The target is a bacterial GIY-YIG domain-containing protein.

Target sequence: MSQDDRPEASRDGSAAAAEQPWFVYIIECSDGSFYTGITNDLERRQQQHNDGTGSRYTRSRRPVILRYHETCQSRSEALIRECSLRLLTRKQKEELVNRGKLNGDAA

Starting minibinder sequence: SLSVEEQIALRWRQFLAVMRDYDKSEAETRHNARNFQLLARRARIALRDGDPDSVDLYLSGIVGHIAEARAKGIRRQ

All structures and effects on binding described here are computed rather than measured, and reflect how a structure prediction model judges each interface.

## Trial 1: Position 34

Changing the binder's arginine 34 to serine sharply decreases predicted affinity. In the starting design, which remains the parent, this helix 2 residue only grazes the target's Leu87, yet the variant can no longer be placed reliably on the target. So faint a contact does not explain so large a loss.

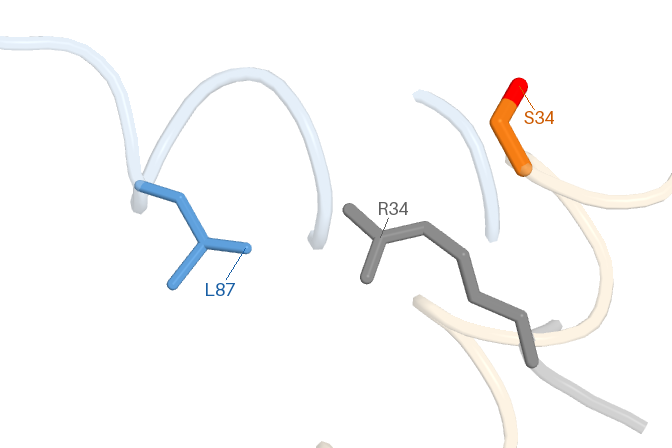
Arginine 34 to serine near the target's Leu87, overlaid on the parent's pose, with the old side chain gray, the new one orange and target residues blue. Dashes in these pictures mark polar contacts in a single prediction; the description keeps to bonds found in a majority of the models.

## Trial 2: Position 39

With leucine 39 changed to tyrosine, the modelled interaction gets much weaker. The parent's Leu39, in helix 2, rests against the target's Leu79 and Ile80, while the variant has no dependable binding arrangement. This hydrophobic patch probably cannot accommodate a larger ring with a polar tip, and leucine stays.

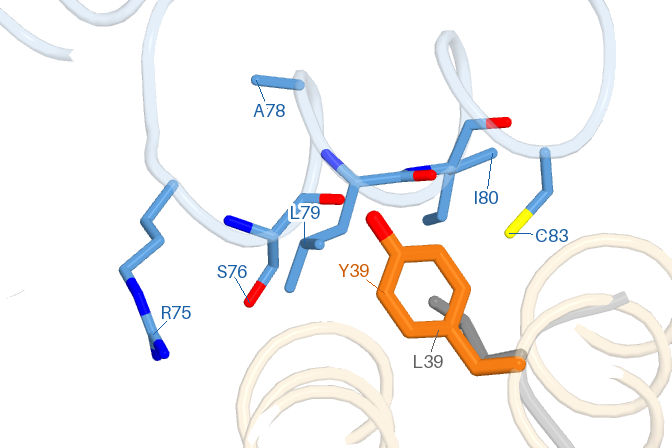
Leucine 39 to tyrosine, overlaid on the parent's pose, with target residues including Leu79, Ile80 and Cys83.

## Trial 3: Position 68

The replacement of glutamate 68 to aspartate increases predicted affinity. From helix 3, Glu68 hydrogen-bonds to the target's Ser74, whereas Asp68 bonds to both Ser74 and Ser76, and the binder shifts its position. The shorter side chain appears to hold the same negative charge where both serines can reach it. This variant becomes the parent.

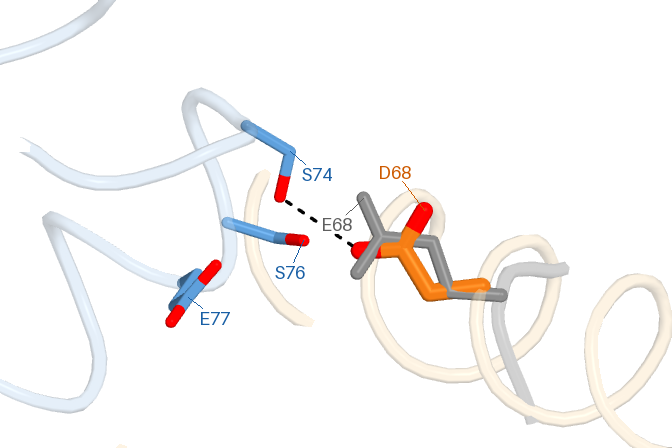
Glutamate 68 to aspartate, with the target's Ser74, Ser76 and Glu77.

## Trial 4: Position 68

Changing aspartate 68 to asparagine greatly weakens the modelled interaction. The parent's hydrogen bonds to the target's Ser74 and Ser76 give way to an uncertain placement of the whole binder. Asparagine is similar in size but neutral, and exchanges an accepting oxygen for a donor group, which suggests that the serines prefer a carboxylate. Asp68 is retained.

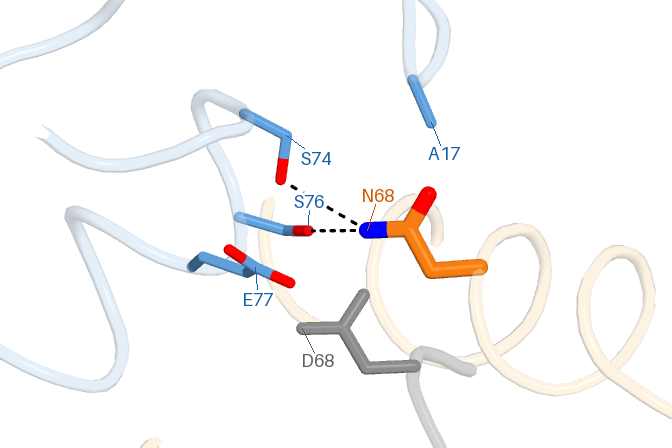
Aspartate 68 to asparagine, with the target's Ala17, Ser74, Ser76 and Glu77.

## Trial 5: Position 41

When arginine 41 is changed to leucine, predicted affinity decreases steeply. Arg41, in helix 2, brushes the target's Leu87, and Leu41 finds no lasting partner. Elsewhere, the binder's Leu57 gains contact with the target's Ser10, while its Tyr58 loses a hydrogen bond to the target's Glu82. The cost may therefore be indirect, and the parent stands.

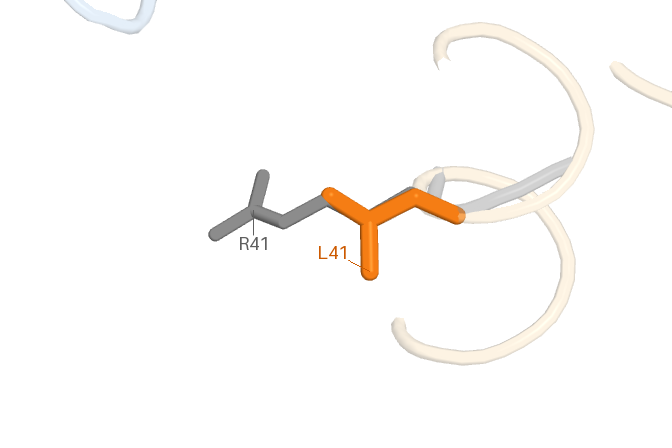
Arginine 41 to leucine, with the parent overlaid on the new pose and no target residue close enough to draw.

## Trial 6: Positions 41, 42, 68 and 76

Together, arginine 41 to isoleucine, arginine 42 to tryptophan, aspartate 68 to glutamate and arginine 76 to leucine make the modelled interaction weaker. In helix 2, Trp42 keeps the contacts with the target's Cys83 and Arg86, removes a positive charge near the latter and hydrogen-bonds to the Cys83 backbone. However, the binder shifts, Glu68 lacks the bond to the target's Ser76, and Ile41 loses the light touch on the target's Leu87. Binder position 76 makes no regular contact in either form. Undoing the gain at position 68 plausibly contributes, but the effects cannot be separated, and none of the replacements is kept.

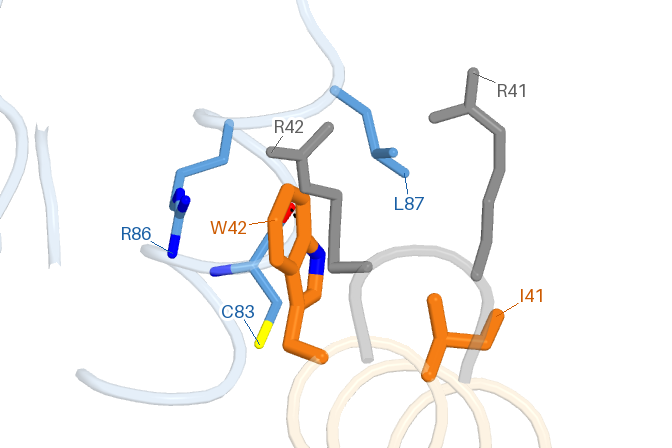
Arginine 42 to tryptophan and arginine 41 to isoleucine, with the target's Cys83, Arg86 and Leu87.

## Trial 7: Position 42

Arginine 42 to lysine brings a large decrease in predicted affinity. Arg42 lies against the target's Cys83 and Arg86 despite the neighbouring like charge, and the lysine variant has no well-defined placement. Lysine presumably retains the repulsion while giving up the broad, flat guanidinium group that can stack against neighbours. Arginine stays.

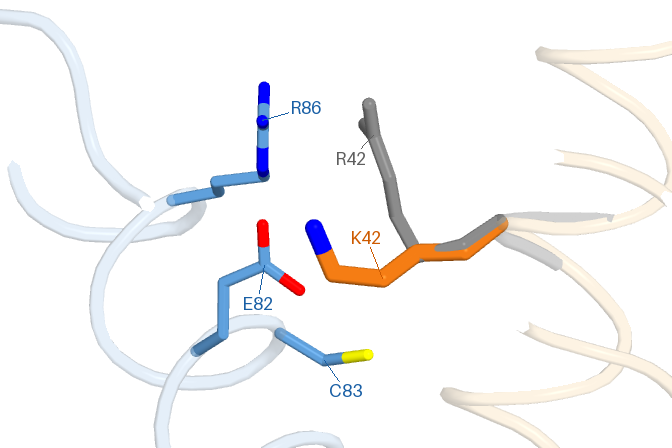
Arginine 42 to lysine, overlaid on the parent's pose, with the target's Glu82, Cys83 and Arg86.

## Trial 8: Positions 14, 33, 43 and 71

This trial combines glutamine 14 to glutamate, alanine 33 to glycine, alanine 43 to isoleucine and alanine 71 to glutamate, and the modelled interaction becomes far weaker. These positions span all three helices, and none consistently touches the target in the parent. The variant cannot be positioned with confidence, perhaps because its own fold is disturbed, and it is set aside.

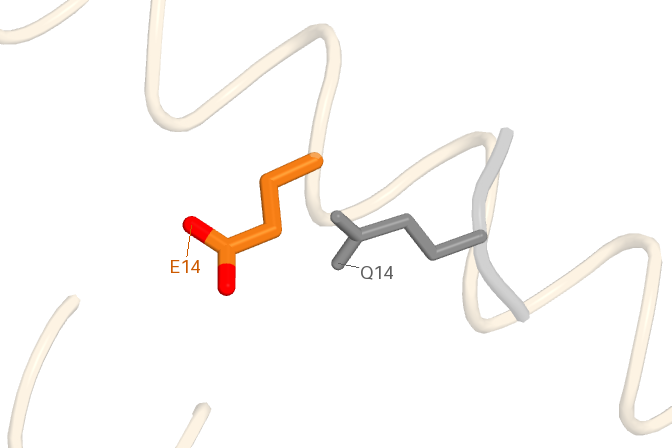
Glutamine 14 to glutamate, overlaid on the parent's pose, with no target residue close enough to draw.

## Trial 9: Position 72

With lysine 72 changed to leucine, predicted affinity increases. Neither side chain holds a contact with the target, so the interface offers no direct explanation. Leucine favors helices and may steady helix 3 one turn from the binder's Asp68. The variant becomes the parent, carrying both Asp68 and Leu72.

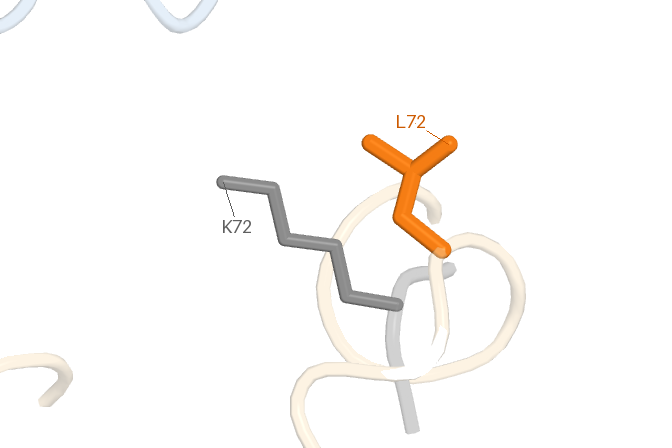
Lysine 72 to leucine, with no target residue within drawing range.

## Trial 10: Positions 11, 33, 41 and 74

Changing arginine 11 to lysine, alanine 33 to glycine, arginine 41 to leucine and isoleucine 74 to alanine greatly decreases predicted affinity. Of these binder residues, only Arg41 reaches the target in the parent, lightly at Leu87, and the variant yields no trustworthy complex. Leu41 is costly alone in trial 5, although the other replacements may add to the loss. The parent is unchanged.

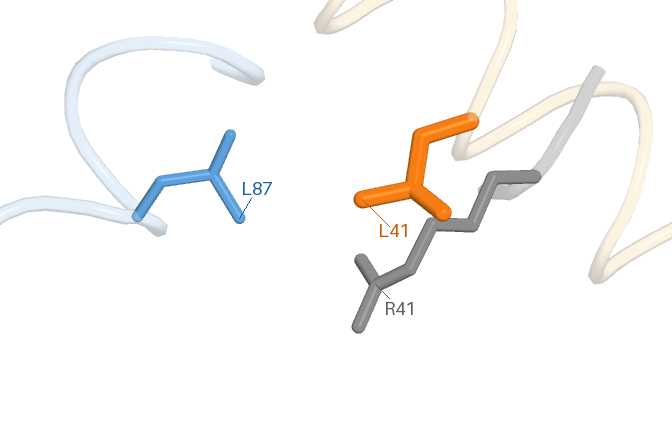
Arginine 41 to leucine, overlaid on the parent's pose, with the target's Leu87.

## Trial 11: Positions 53, 57, 58 and 61

In helix 3, aspartate 53 to glutamate, leucine 57 to valine, tyrosine 58 to arginine and glycine 61 to tyrosine leave the modelled interaction much weaker. The parent's Asp53 forms a salt bridge with the target's Arg11, and its Leu57 meets the target's Ser10 and Leu79. Its Tyr58 lies against the target's Pro7, Leu79 and Cys83 and hydrogen-bonds to Glu82, while its Gly61 skims the target's Ser76 and Leu79. The variant has no reliable placement and is dropped. Reduced hydrophobic packing and crowding at position 61 are plausible causes, though neither is isolated.

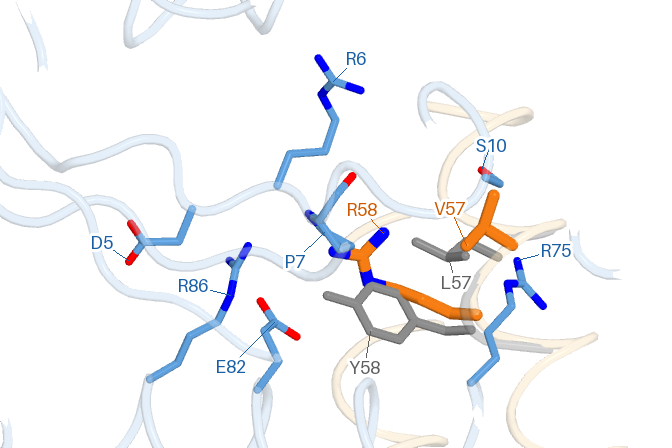
Tyrosine 58 to arginine and leucine 57 to valine, overlaid on the parent's pose, with target residues including Pro7, Ser10, Glu82 and Arg86.

## Trial 12: Position 34

Arginine 34 to glutamine decreases predicted affinity. In this parent Arg34 has no persistent target contact, and Gln34 gains none. As in trial 5, the binder's Tyr58 loses its hydrogen bond to the target's Glu82, hinting at an effect passed across the interface. Arginine is kept.

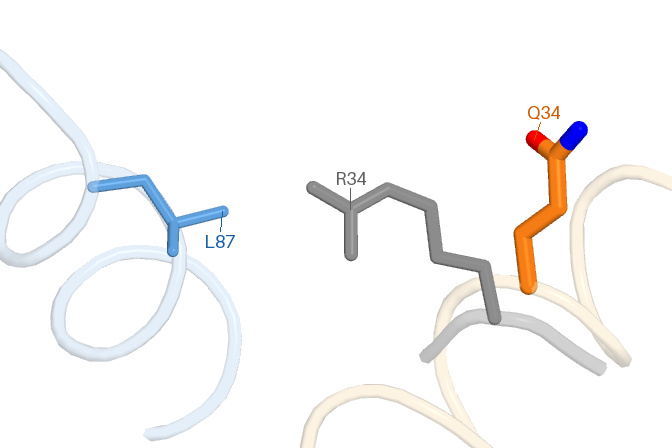
Arginine 34 to glutamine, with the target's Leu87.

## Trial 13: Positions 3, 33, 49 and 54

After serine 3 to threonine, alanine 33 to glycine, aspartate 49 to arginine and serine 54 to alanine, the modelled interaction gets weaker. Unlike Asp49, Arg49 reaches the target from helix 2, forming a salt bridge with Asp4 but also lying against the like-charged Arg6. Ala54, in helix 3, loses the serine's faint contacts with the target's Pro7 and Arg11, and binder positions 3 and 33 remain uninvolved. Repulsion may offset the new bridge, but no single cause is established, and the parent stands.

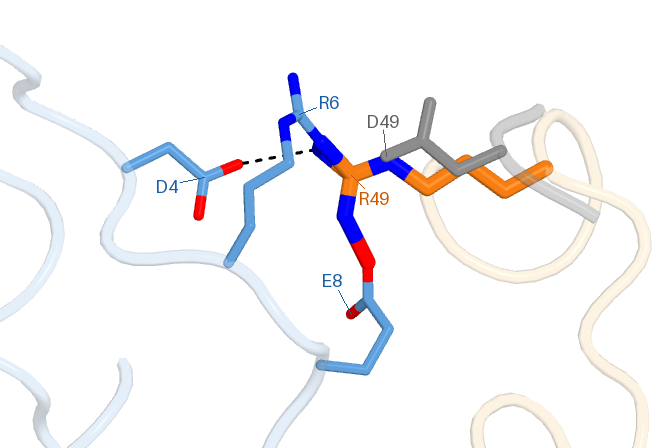
Aspartate 49 to arginine, with the target's Asp4, Arg6 and Glu8.

## Trial 14: Position 60

Changing serine 60 to threonine sharply decreases predicted affinity. Ser60, in helix 3, hydrogen-bonds to the target's Arg75, which Thr60 only just reaches. Threonine retains a hydroxyl, so its added methyl group probably restricts the orientation needed for the bond. Serine stays.

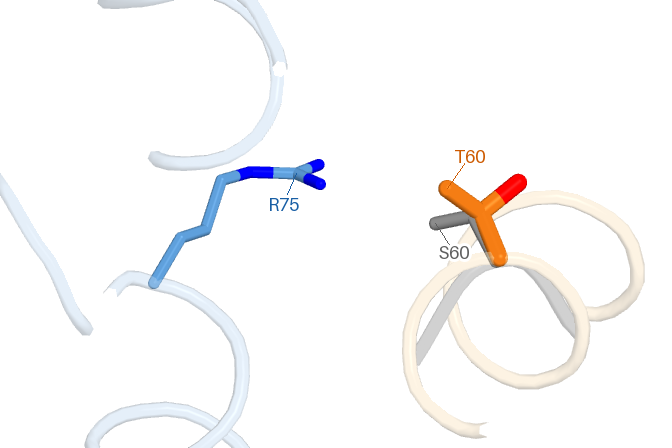
Serine 60 to threonine, with the target's Arg75.

## Trial 15: Position 33

On its own, alanine 33 to glycine makes the modelled interaction far weaker. Neither residue engages the target, yet the binder adopts a different pose. Glycine's flexibility may loosen helix 2. Every variant containing it fares worse, although the smaller loss in trial 13 suggests that the cost depends on context. Alanine is retained.

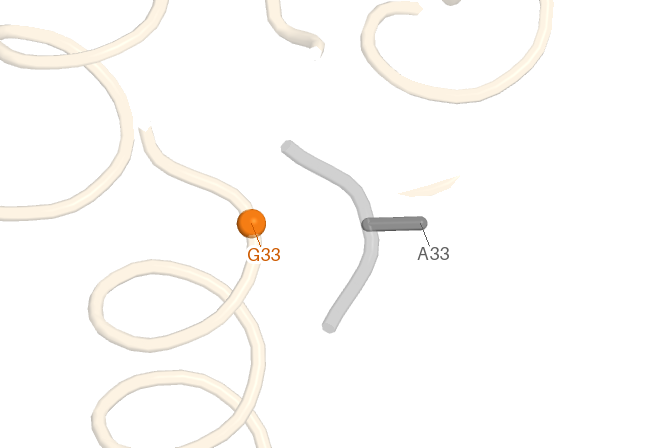
Alanine 33 to glycine, with the parent overlaid on the new pose and no target residue close enough to draw.

## Trial 16: Positions 21, 22, 24 and 58

With aspartate 21 to glutamate, tyrosine 22 to phenylalanine, lysine 24 to phenylalanine and tyrosine 58 to tryptophan, the modelled interaction gets stronger. The first three positions, in helix 1 and the following loop, have no sustained target contact before or after. Trp58 gives up tyrosine's contact with the target's Pro7 and its hydrogen bond to Glu82, and lies against Ala9, Leu79, Glu82 and Cys83. The binder's Leu57 also gains contact with the target's Ala9. The larger ring may compensate for the lost bond, but the gain belongs to the whole set, which is carried forward.

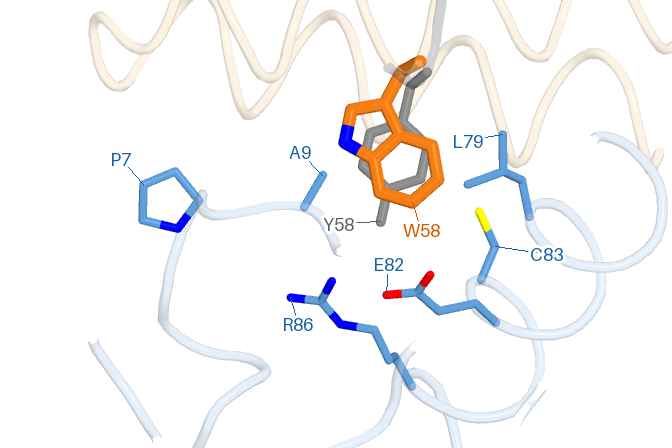
Tyrosine 58 to tryptophan, with target residues including Ala9, Leu79, Glu82 and Cys83.

## The resulting design

The variant from trial 16 is the best overall, with a confidently modelled interface and much higher predicted affinity than the starting design. It carries Glu21, Phe22, Phe24, Trp58, Asp68 and Leu72.

Final sequence: SLSVEEQIALRWRQFLAVMREFDFSEAETRHNARNFQLLARRARIALRDGDPDSVDLWLSGIVGHIADARALGIRRQ

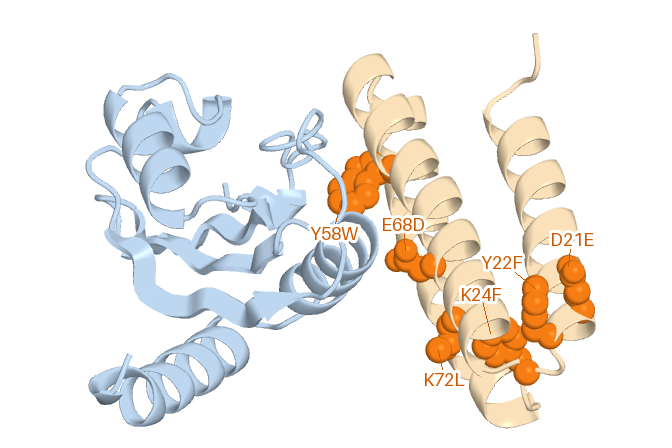
The final complex, with the target pale blue, the binder pale orange and side chains that differ from the start shown as orange spheres.

The predictions favor a binder whose helices 2 and 3 cover the target's Leu79, Ile80 and Cys83 with leucines at positions 38, 39 and 57 and a large aromatic residue at 58. The binder's Asn35 and His65 add contact with the target's Ile80, and arginine is preferred to lysine at position 42. Around this core, short polar side chains fare best: serine at 60 for the target's Arg75, and aspartate at 68 for its Ser74. In the final model, the hydrogen bond to the target's Ser76 comes from the backbone of the binder's His65. The target's N-terminal loop is also engaged, with its Arg11 met by the binder's Asp51, Asp53 and Ser54, although no trial isolates these contacts.

The predictions disfavor tyrosine at binder position 39, threonine at 60, a neutral amide at 68 and glycine at 33. They also favor keeping the binder's Arg34, Arg41 and Leu72, which influence the modelled interaction despite having little or no contact with the target.